# Substitutions in a minibinder against a flagellar protein

The target was a flagellar protein from the Terrabacteria group.

Target sequence: MSEVRHIQHVTPSQGTTAPQRAAQGSGQAFQAALQQARCRVKFSAHAQARLQSRHIELDAEALRRVENAVDRAAEKGSRESLLLMDDVALIVSVRNRTVITAIDKESLKENVFTNIDSAVVL

Starting binder sequence: SPVEAFLDLAFRILEERYGSPDLSDDEVSRLVMETIKEGNFSDRVADTGAFQLWRIIDRLRNQ

Predicted complex (target, then binder):
């Protein structure tokens, strides 16, 4: 019974040496910013789609500010929080540390969100 | 109301595909997207509907 070297035509060289595709969608840039910020706040699929459709880019600094705001809301016992930024409002489930959606500020005037129990200006 | 229609559809999908409101966060996120797609809801209705759905599910799964 011989222990052959790993079969190399299957696994390591294809995945490791494949060219990385250029960042083409805003979703890839957003995921990179989340990792750079080491952000422990999650964004729901709907929230990500809304950021993309409104062309809102949150860089790593903005995401760190979001995380700090969620931490402050949690310290106050909030369940659902509104985070106000310069050009977007984020609706957050605080216990789940999850951004439910992103809304531009003009649309916020037209929407009714009852039962939000805190607001944090970023 | 359109938000009530969103929630009604979401809970029908929940019953049919998930069986229990004890959903993970990924499952809630998926349920929202499925509801938007199946009901063809506008962004405005989806924003409010998603907020209310997350709020309701959070209460149900923590009882």
């Amino acid at each position: 019974m011989s222990e052959v070297r790993h079969i190399q035509h299957v696994t390591p060289s294809q995945g490791t040496t494949a060219p990385q595709r250029a960042a083409q969608g805003s979703g890839q840039a957003f995921q990179a910013a989340l990792q750079q910020a080491r952000c422990r706040v999650k964004f729901s699929a709907h929230a990500q789609a809304r950021l993309q459709s409104r062309h809102i880019e949150l860089d790593a600094e903005a995401l760190r500010r979001v995380e700090n705001a969620v931490d402050r809301a949690a310290e106050k016992g909030s369940r659902e929080s509104l985070l106000l930024m310069d050009d977007v409002a984020l609706i957050v489930s605080v216990r789940n540390r999850t951004v439910i959606t992103a809304i531009d500020k003009e649309s916020l005037k037209e929407n009714v969100f009852t039962n939000i129990d805190s607001a944090v200006v970023l | 109301s359109p938000v009530e229609a969103f929630l009604d559809l979401a809970f029908r999908i929940l019953e049919e595909r998930y069986g229990s409101p004890d959903l993970s966060d990924d499952e809630v996120s998926r349920l929202v997207m499925e509801t938007i797609k199946e009901g063809n809801f506008s962004d405005r209705v989806a924003d409010t509907g998603a907020f209310q759905l997350w709020r309701i599910i959070d209460r149900l799964r923590n009882q």

All structures and binding effects described here were predicted by computation rather than measured.

## 1. D58Y

Binder substitution D58Y — predicted effect: strongly unfavorable for binding. In helix 3, D58 had formed a salt bridge with target R95 and a hydrogen bond with target N96, despite lying near the like-charged target E80. With tyrosine, the binder could not be placed reliably, possibly because the ring was too bulky for this polar site. The starting binder remained the parent sequence, the best design so far.

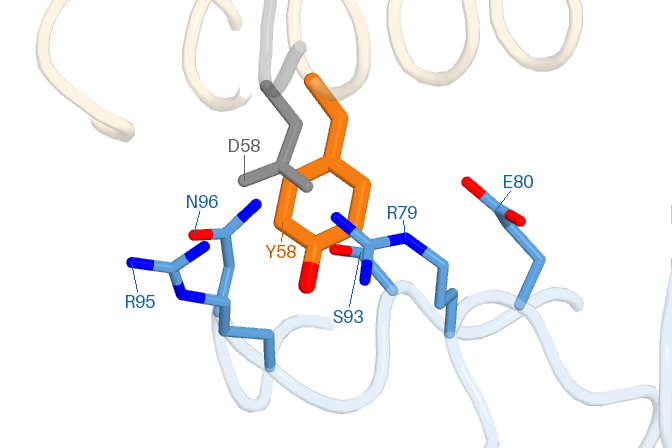
D58Y with target R79, E80, S93, R95 and N96, showing the old side chain in gray, the new one in orange and target residues in blue. Each close-up shows one of several predicted models, with close polar atoms joined by dashes; the description keeps to bonds found in a majority of the models.

## 2. T48Q

Consider T48Q. Relative to the parent sequence, predicted affinity was greatly raised. T48, in helix 3, had only grazed the target loop N111–F113. Glutamine hydrogen-bonded to N111 and the V112 backbone and packed against F113, suggesting that fuller contact with this loop helped. T48Q was carried forward.

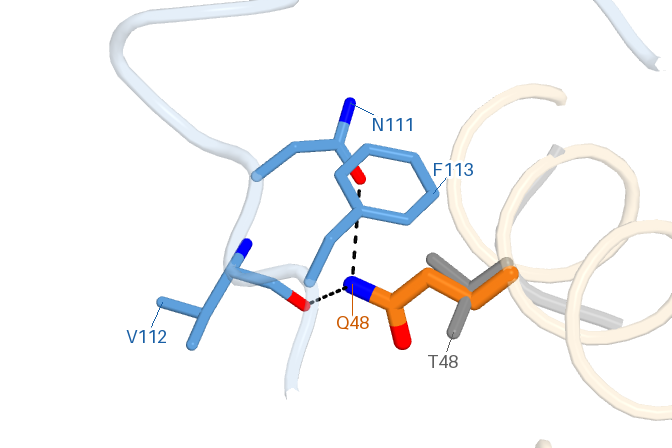
T48Q with target N111, V112 and F113.

## 3. D43E

Introduced into helix 3, D43E was predicted to be neutral for binding. Glutamate lost the salt bridge to target R50 but kept the packing and backbone hydrogen bond there, along with a salt bridge to target R54. Either acid apparently suited this basic patch. D43 was retained.

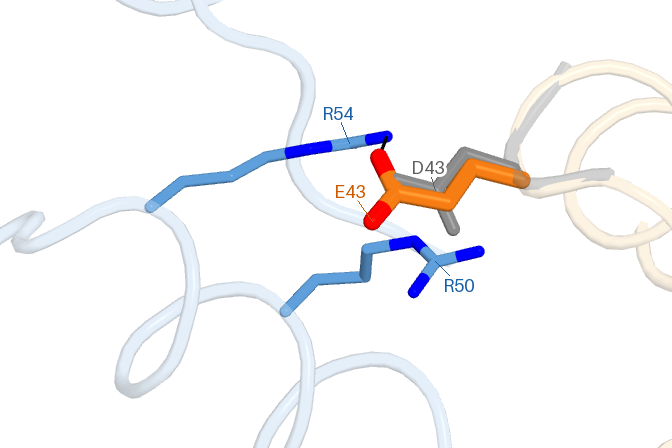
D43E with target R50 and R54.

## 4. Q52H and W54S

Q52H with W54S — predicted effect: strongly unfavorable for binding. In helix 3, histidine lost the hydrogen bond from Q52 to target N115. W54 had rested against target N96, T98 and I100, whereas serine reached only I100. Contacts also shifted elsewhere, and the decline could not be assigned to either substitution alone. Neither was kept.

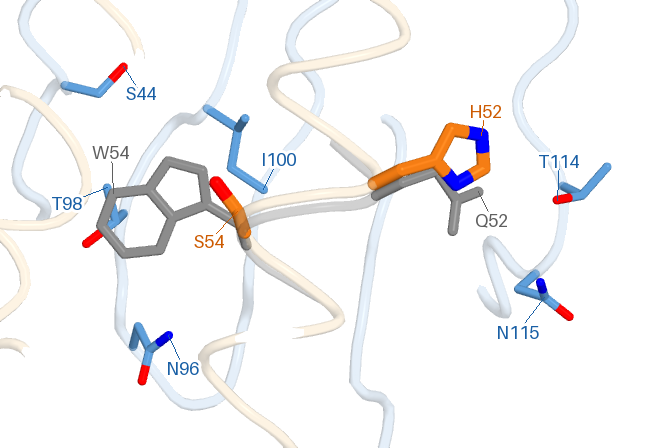
Q52H and W54S with target S44, N96, T98, I100, T114 and N115.

## 5. D58N

Consider D58N. Modelled affinity fell far below that of the parent sequence. Asparagine kept the hydrogen bond to target N96, added one to target S93 and removed the like-charge pairing with target E80, so the contacts did not explain the loss. Removing a negative charge near target R95 may have contributed. D58 stayed.

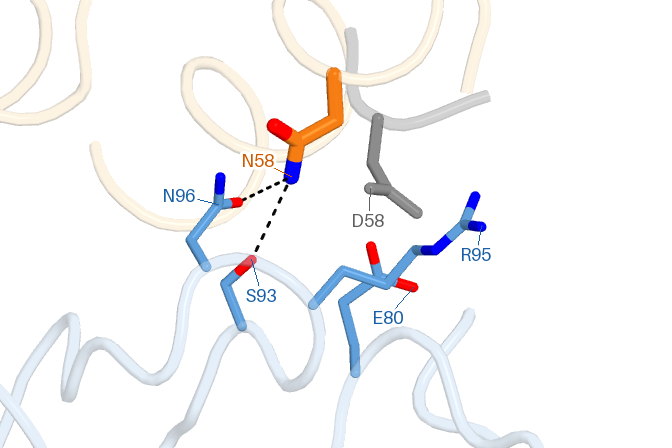
D58N with target E80, S93, R95 and N96.

## 6. S29D and V45T

Introduced together, S29D and V45T were a predicted improvement for binding. In helix 2, aspartate preserved serine's hydrogen bond to the target A45 backbone and added packing against target S44 and A45. Binder position 45, in helix 3, made no stable target contact before or after. The added packing was a plausible cause, although neither substitution was tested alone. Both entered the parent sequence.

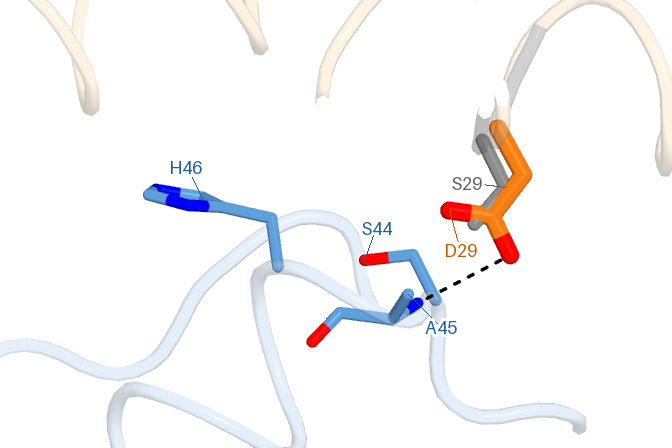
S29D with target S44, A45 and H46.

## 7. D25S and D58A

D25S with D58A — predicted effect: neutral for binding. In helix 2, S25 exchanged a salt bridge with target K42 and packing against target N96 for a hydrogen bond to N96. A58 lost salt bridges to target R79 and R95 and the hydrogen bond to N96, but also shed the like charge near target E80. Gains and losses may have cancelled. Neither substitution was adopted.

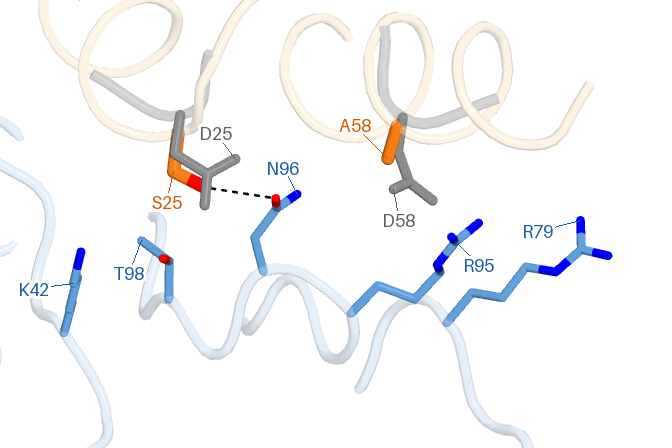
D25S and D58A with target K42, R79, R95, N96 and T98.

## 8. D47W

Consider D47W. Relative to the parent sequence, computed affinity was sharply lowered. D47, in helix 3, had hydrogen-bonded to target H46 and T101 and formed a salt bridge with target R50. The tryptophan design yielded no dependable bound structure, probably because a large, uncharged ring could not reproduce this polar network. D47 was retained.

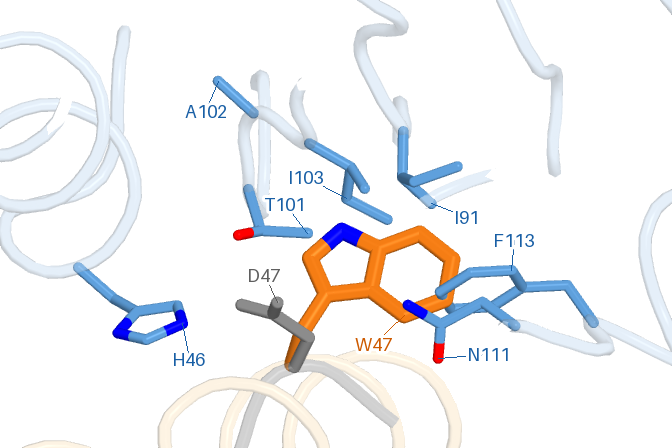
D47W, overlaid on the earlier design's pose, with target H46, I91, T101, A102, I103, N111 and F113.

## 9. R59P

Introduced into helix 3, R59P was a large setback for predicted binding. Arginine had formed a salt bridge with target E80 and packed against the like-charged target R79. Proline made no lasting contact, and binder N62 lost its packing against target R95. Lacking a backbone amide hydrogen, proline may also have disturbed the end of the helix. It was not kept.

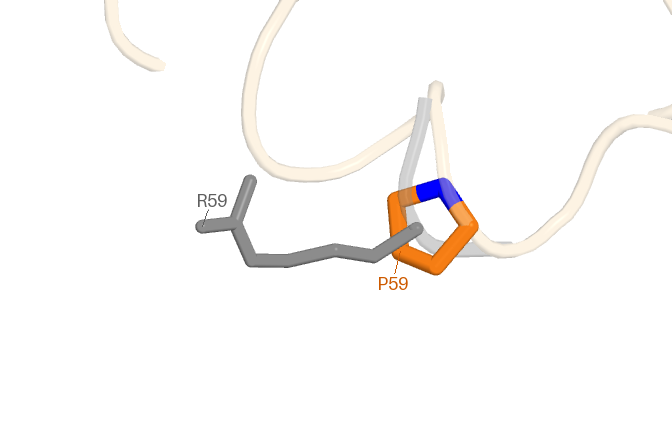
R59P, with the old binder overlaid on the new pose and no target residue near enough to draw.

## 10. D29T

D29T — predicted effect: strongly unfavorable for binding. D29 had lain against target S44 and A45 and hydrogen-bonded to the A45 backbone. With threonine, the binder's placement became uncertain. Because both serine and aspartate had been accommodated, threonine's branching close to the backbone may have fitted poorly in helix 2. D29 stayed.

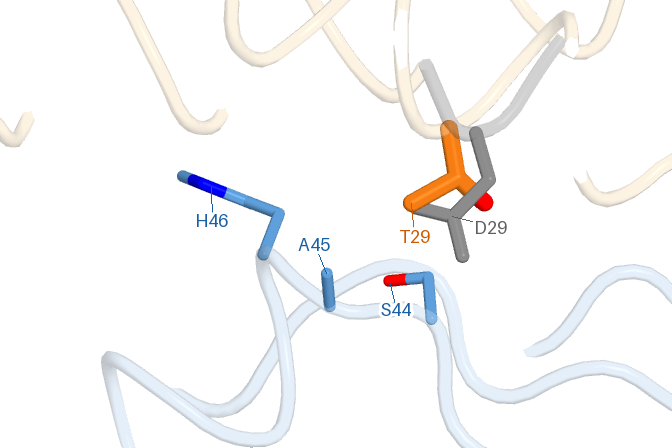
D29T with target S44, A45 and H46.

## 11. R44T and W54Y

Consider R44T with W54Y. Relative to the parent sequence, predicted affinity was lowered. Binder position 44, in helix 3, only brushed target E110 and N111 with either side chain. Y54 kept tryptophan's packing against target T98 and I100 but contacted target S44 in place of N96. The smaller ring may have covered this surface less well, though its effect was not isolated. Both substitutions were dropped.

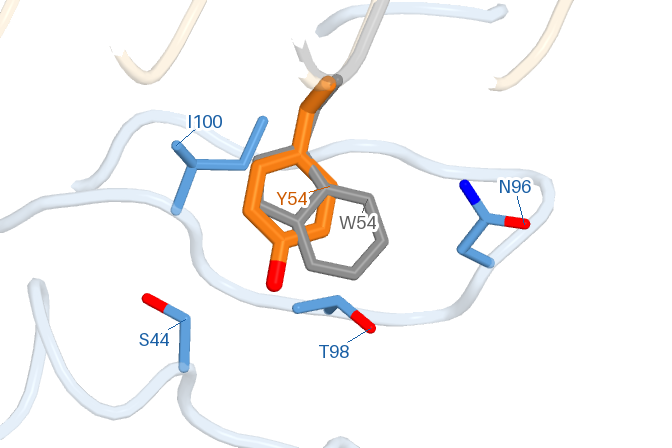
W54Y with target S44, N96, T98 and I100.

## 12. V32S and W54R

Introduced together, V32S and W54R were a major predicted setback for binding. V32, in helix 2, had packed against target H46, and W54 against target N96, T98 and I100. No reliable complex emerged. Replacing two hydrophobic side chains with polar or charged ones probably weakened packing, but their shares were unresolved. The parent sequence was unchanged.

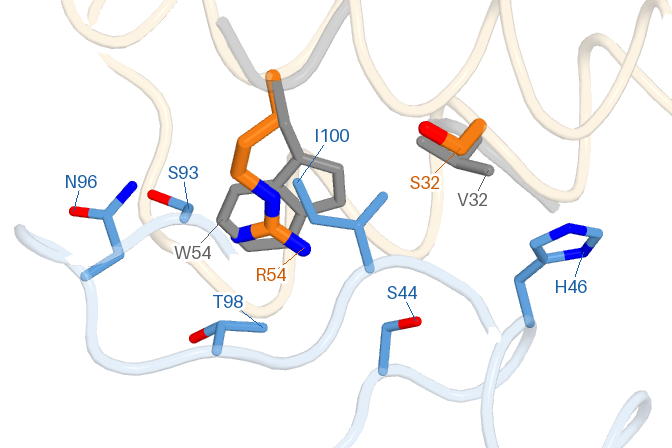
V32S and W54R with target S44, H46, S93, N96, T98 and I100.

## 13. A50Q

A50Q — predicted effect: strongly unfavorable for binding. Binder A50, in helix 3, had made only glancing contact with target H46 and I100, and the glutamine design could not be positioned with confidence. Alanine may have occupied a space too tight for a longer side chain. It was retained.

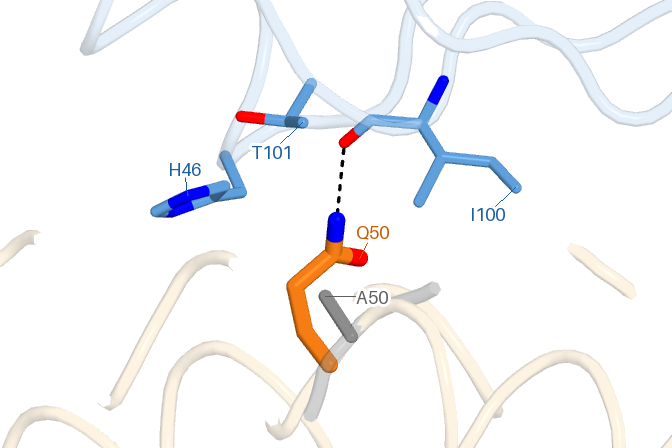
A50Q with target H46, I100 and T101.

## 14. D25N

Consider D25N. Relative to the parent sequence, predicted affinity was raised. Asparagine, similar in size to aspartate but uncharged, kept the packing against target N96 and lost the salt bridge to target K42. Binder R59 also stopped packing against target R79. These changes did not explain the gain, but suggested that the K42 salt bridge was dispensable. D25N was carried forward.

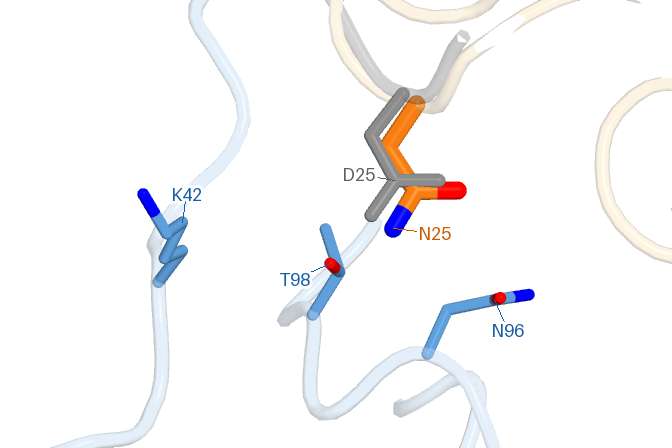
D25N with target K42, N96 and T98.

## 15. Q52S and D58Q

Introduced into helix 3, Q52S and D58Q were a large setback for modelled binding. S52 lost the hydrogen bond to target N115. Q58 still hydrogen-bonded to target N96 and packed against target R95, while binder F51 and N62 lost their packing against N115 and R95, respectively. Either substitution could have been responsible, and neither was kept.

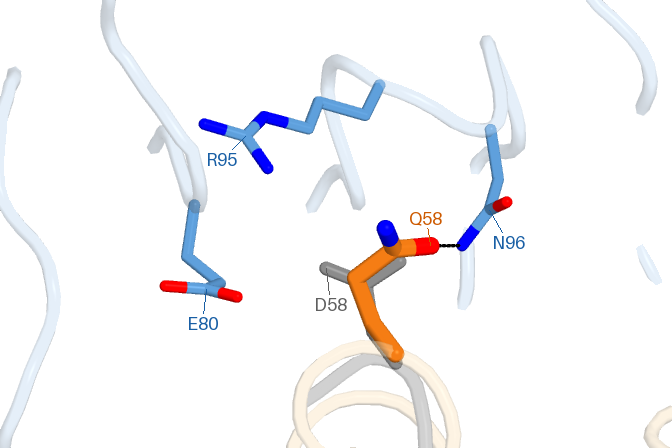
D58Q with target E80, R95 and N96.

## 16. Q48V

Q48V — predicted effect: neutral for binding. Valine gave up the hydrogen bonds to target N111 and V112 but still packed against target F113. Since the similarly sized threonine had scarcely engaged F113, packing there appeared to matter more than the hydrogen bonds. Q48 was retained.

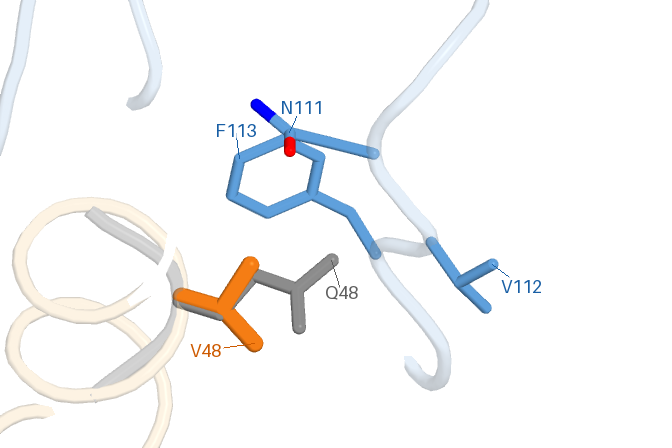
Q48V with target N111, V112 and F113.

## 17. Q48Y

Consider Q48Y. Relative to the parent sequence, expected affinity was neither appreciably raised nor lowered. Tyrosine replaced glutamine's hydrogen bonds with one to target T114 and maintained contact with target F113, again pointing to packing as the useful feature. The parent sequence kept Q48.

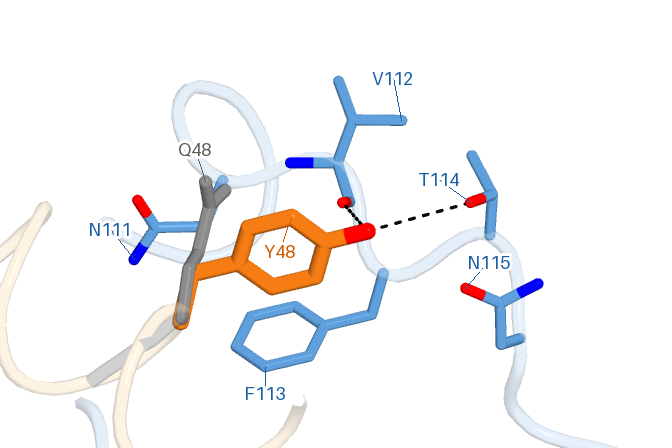
Q48Y with target N111, V112, F113, T114 and N115.

## 18. D47L

Introduced into this binder, D47L was a severe setback for predicted binding. Leucine could supply neither aspartate's hydrogen bonds to target H46 and T101 nor its salt bridge to target R50, and no trustworthy binding mode was found. Together with D47W, this suggested a need for polar, acidic chemistry rather than merely a limit on size. D47 stayed.

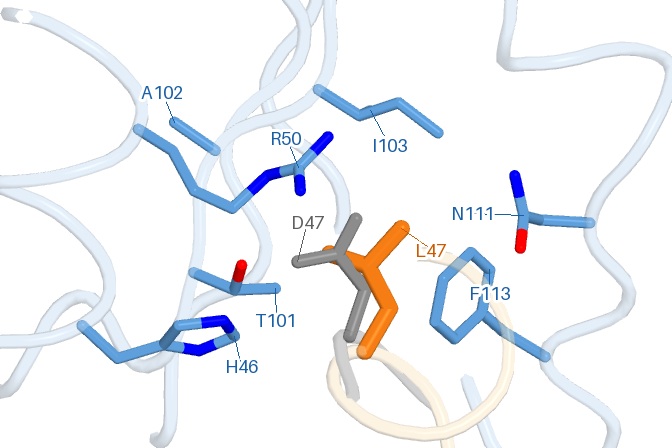
D47L with target H46, R50, T101, A102, I103, N111 and F113.

## Final design and target preferences

The best design combined D25N, S29D, V45T and T48Q. It was predicted to bind far better than the starting binder, and its interface was modelled with confidence.

Final binder sequence: SPVEAFLDLAFRILEERYGSPDLSNDEVDRLVMETIKEGNFSDRTADQGAFQLWRIIDRLRNQ

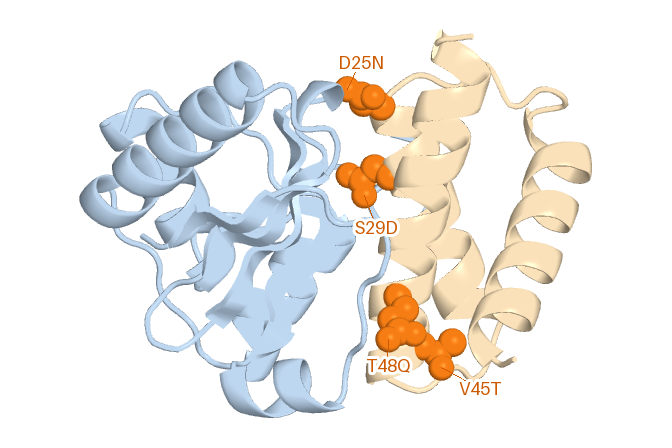
The final complex, with the target in pale blue, the binder in pale orange and side chains that differ from the start as orange spheres.

The predictions favored an interface carried mainly by binder helix 3. They preferred aspartate at 47, facing target H46, R50 and T101, and a side chain at 48 able to pack against target F113, whether glutamine, valine or tyrosine. Either acid served at binder position 43, while small alanine was preferred at 50 and arginine at 59. Aspartate was the safest choice at 58, although alanine was tolerated alongside D25S. Support for keeping binder Q52 and the broad W54 ring came only from paired substitutions. Binder F51, which lay against target I91, F113 and I116 among others, was never varied.

On helix 2, the predictions favored uncharged asparagine at 25 and, in company with V45T, aspartate at 29. The hydrophobic binder residues V32, M33 and I36 covered target H46. In the binder, the predictions argued against hydrophobic replacements at 47, added bulk at 50, threonine at 29, tyrosine or asparagine at 58, and proline at 59.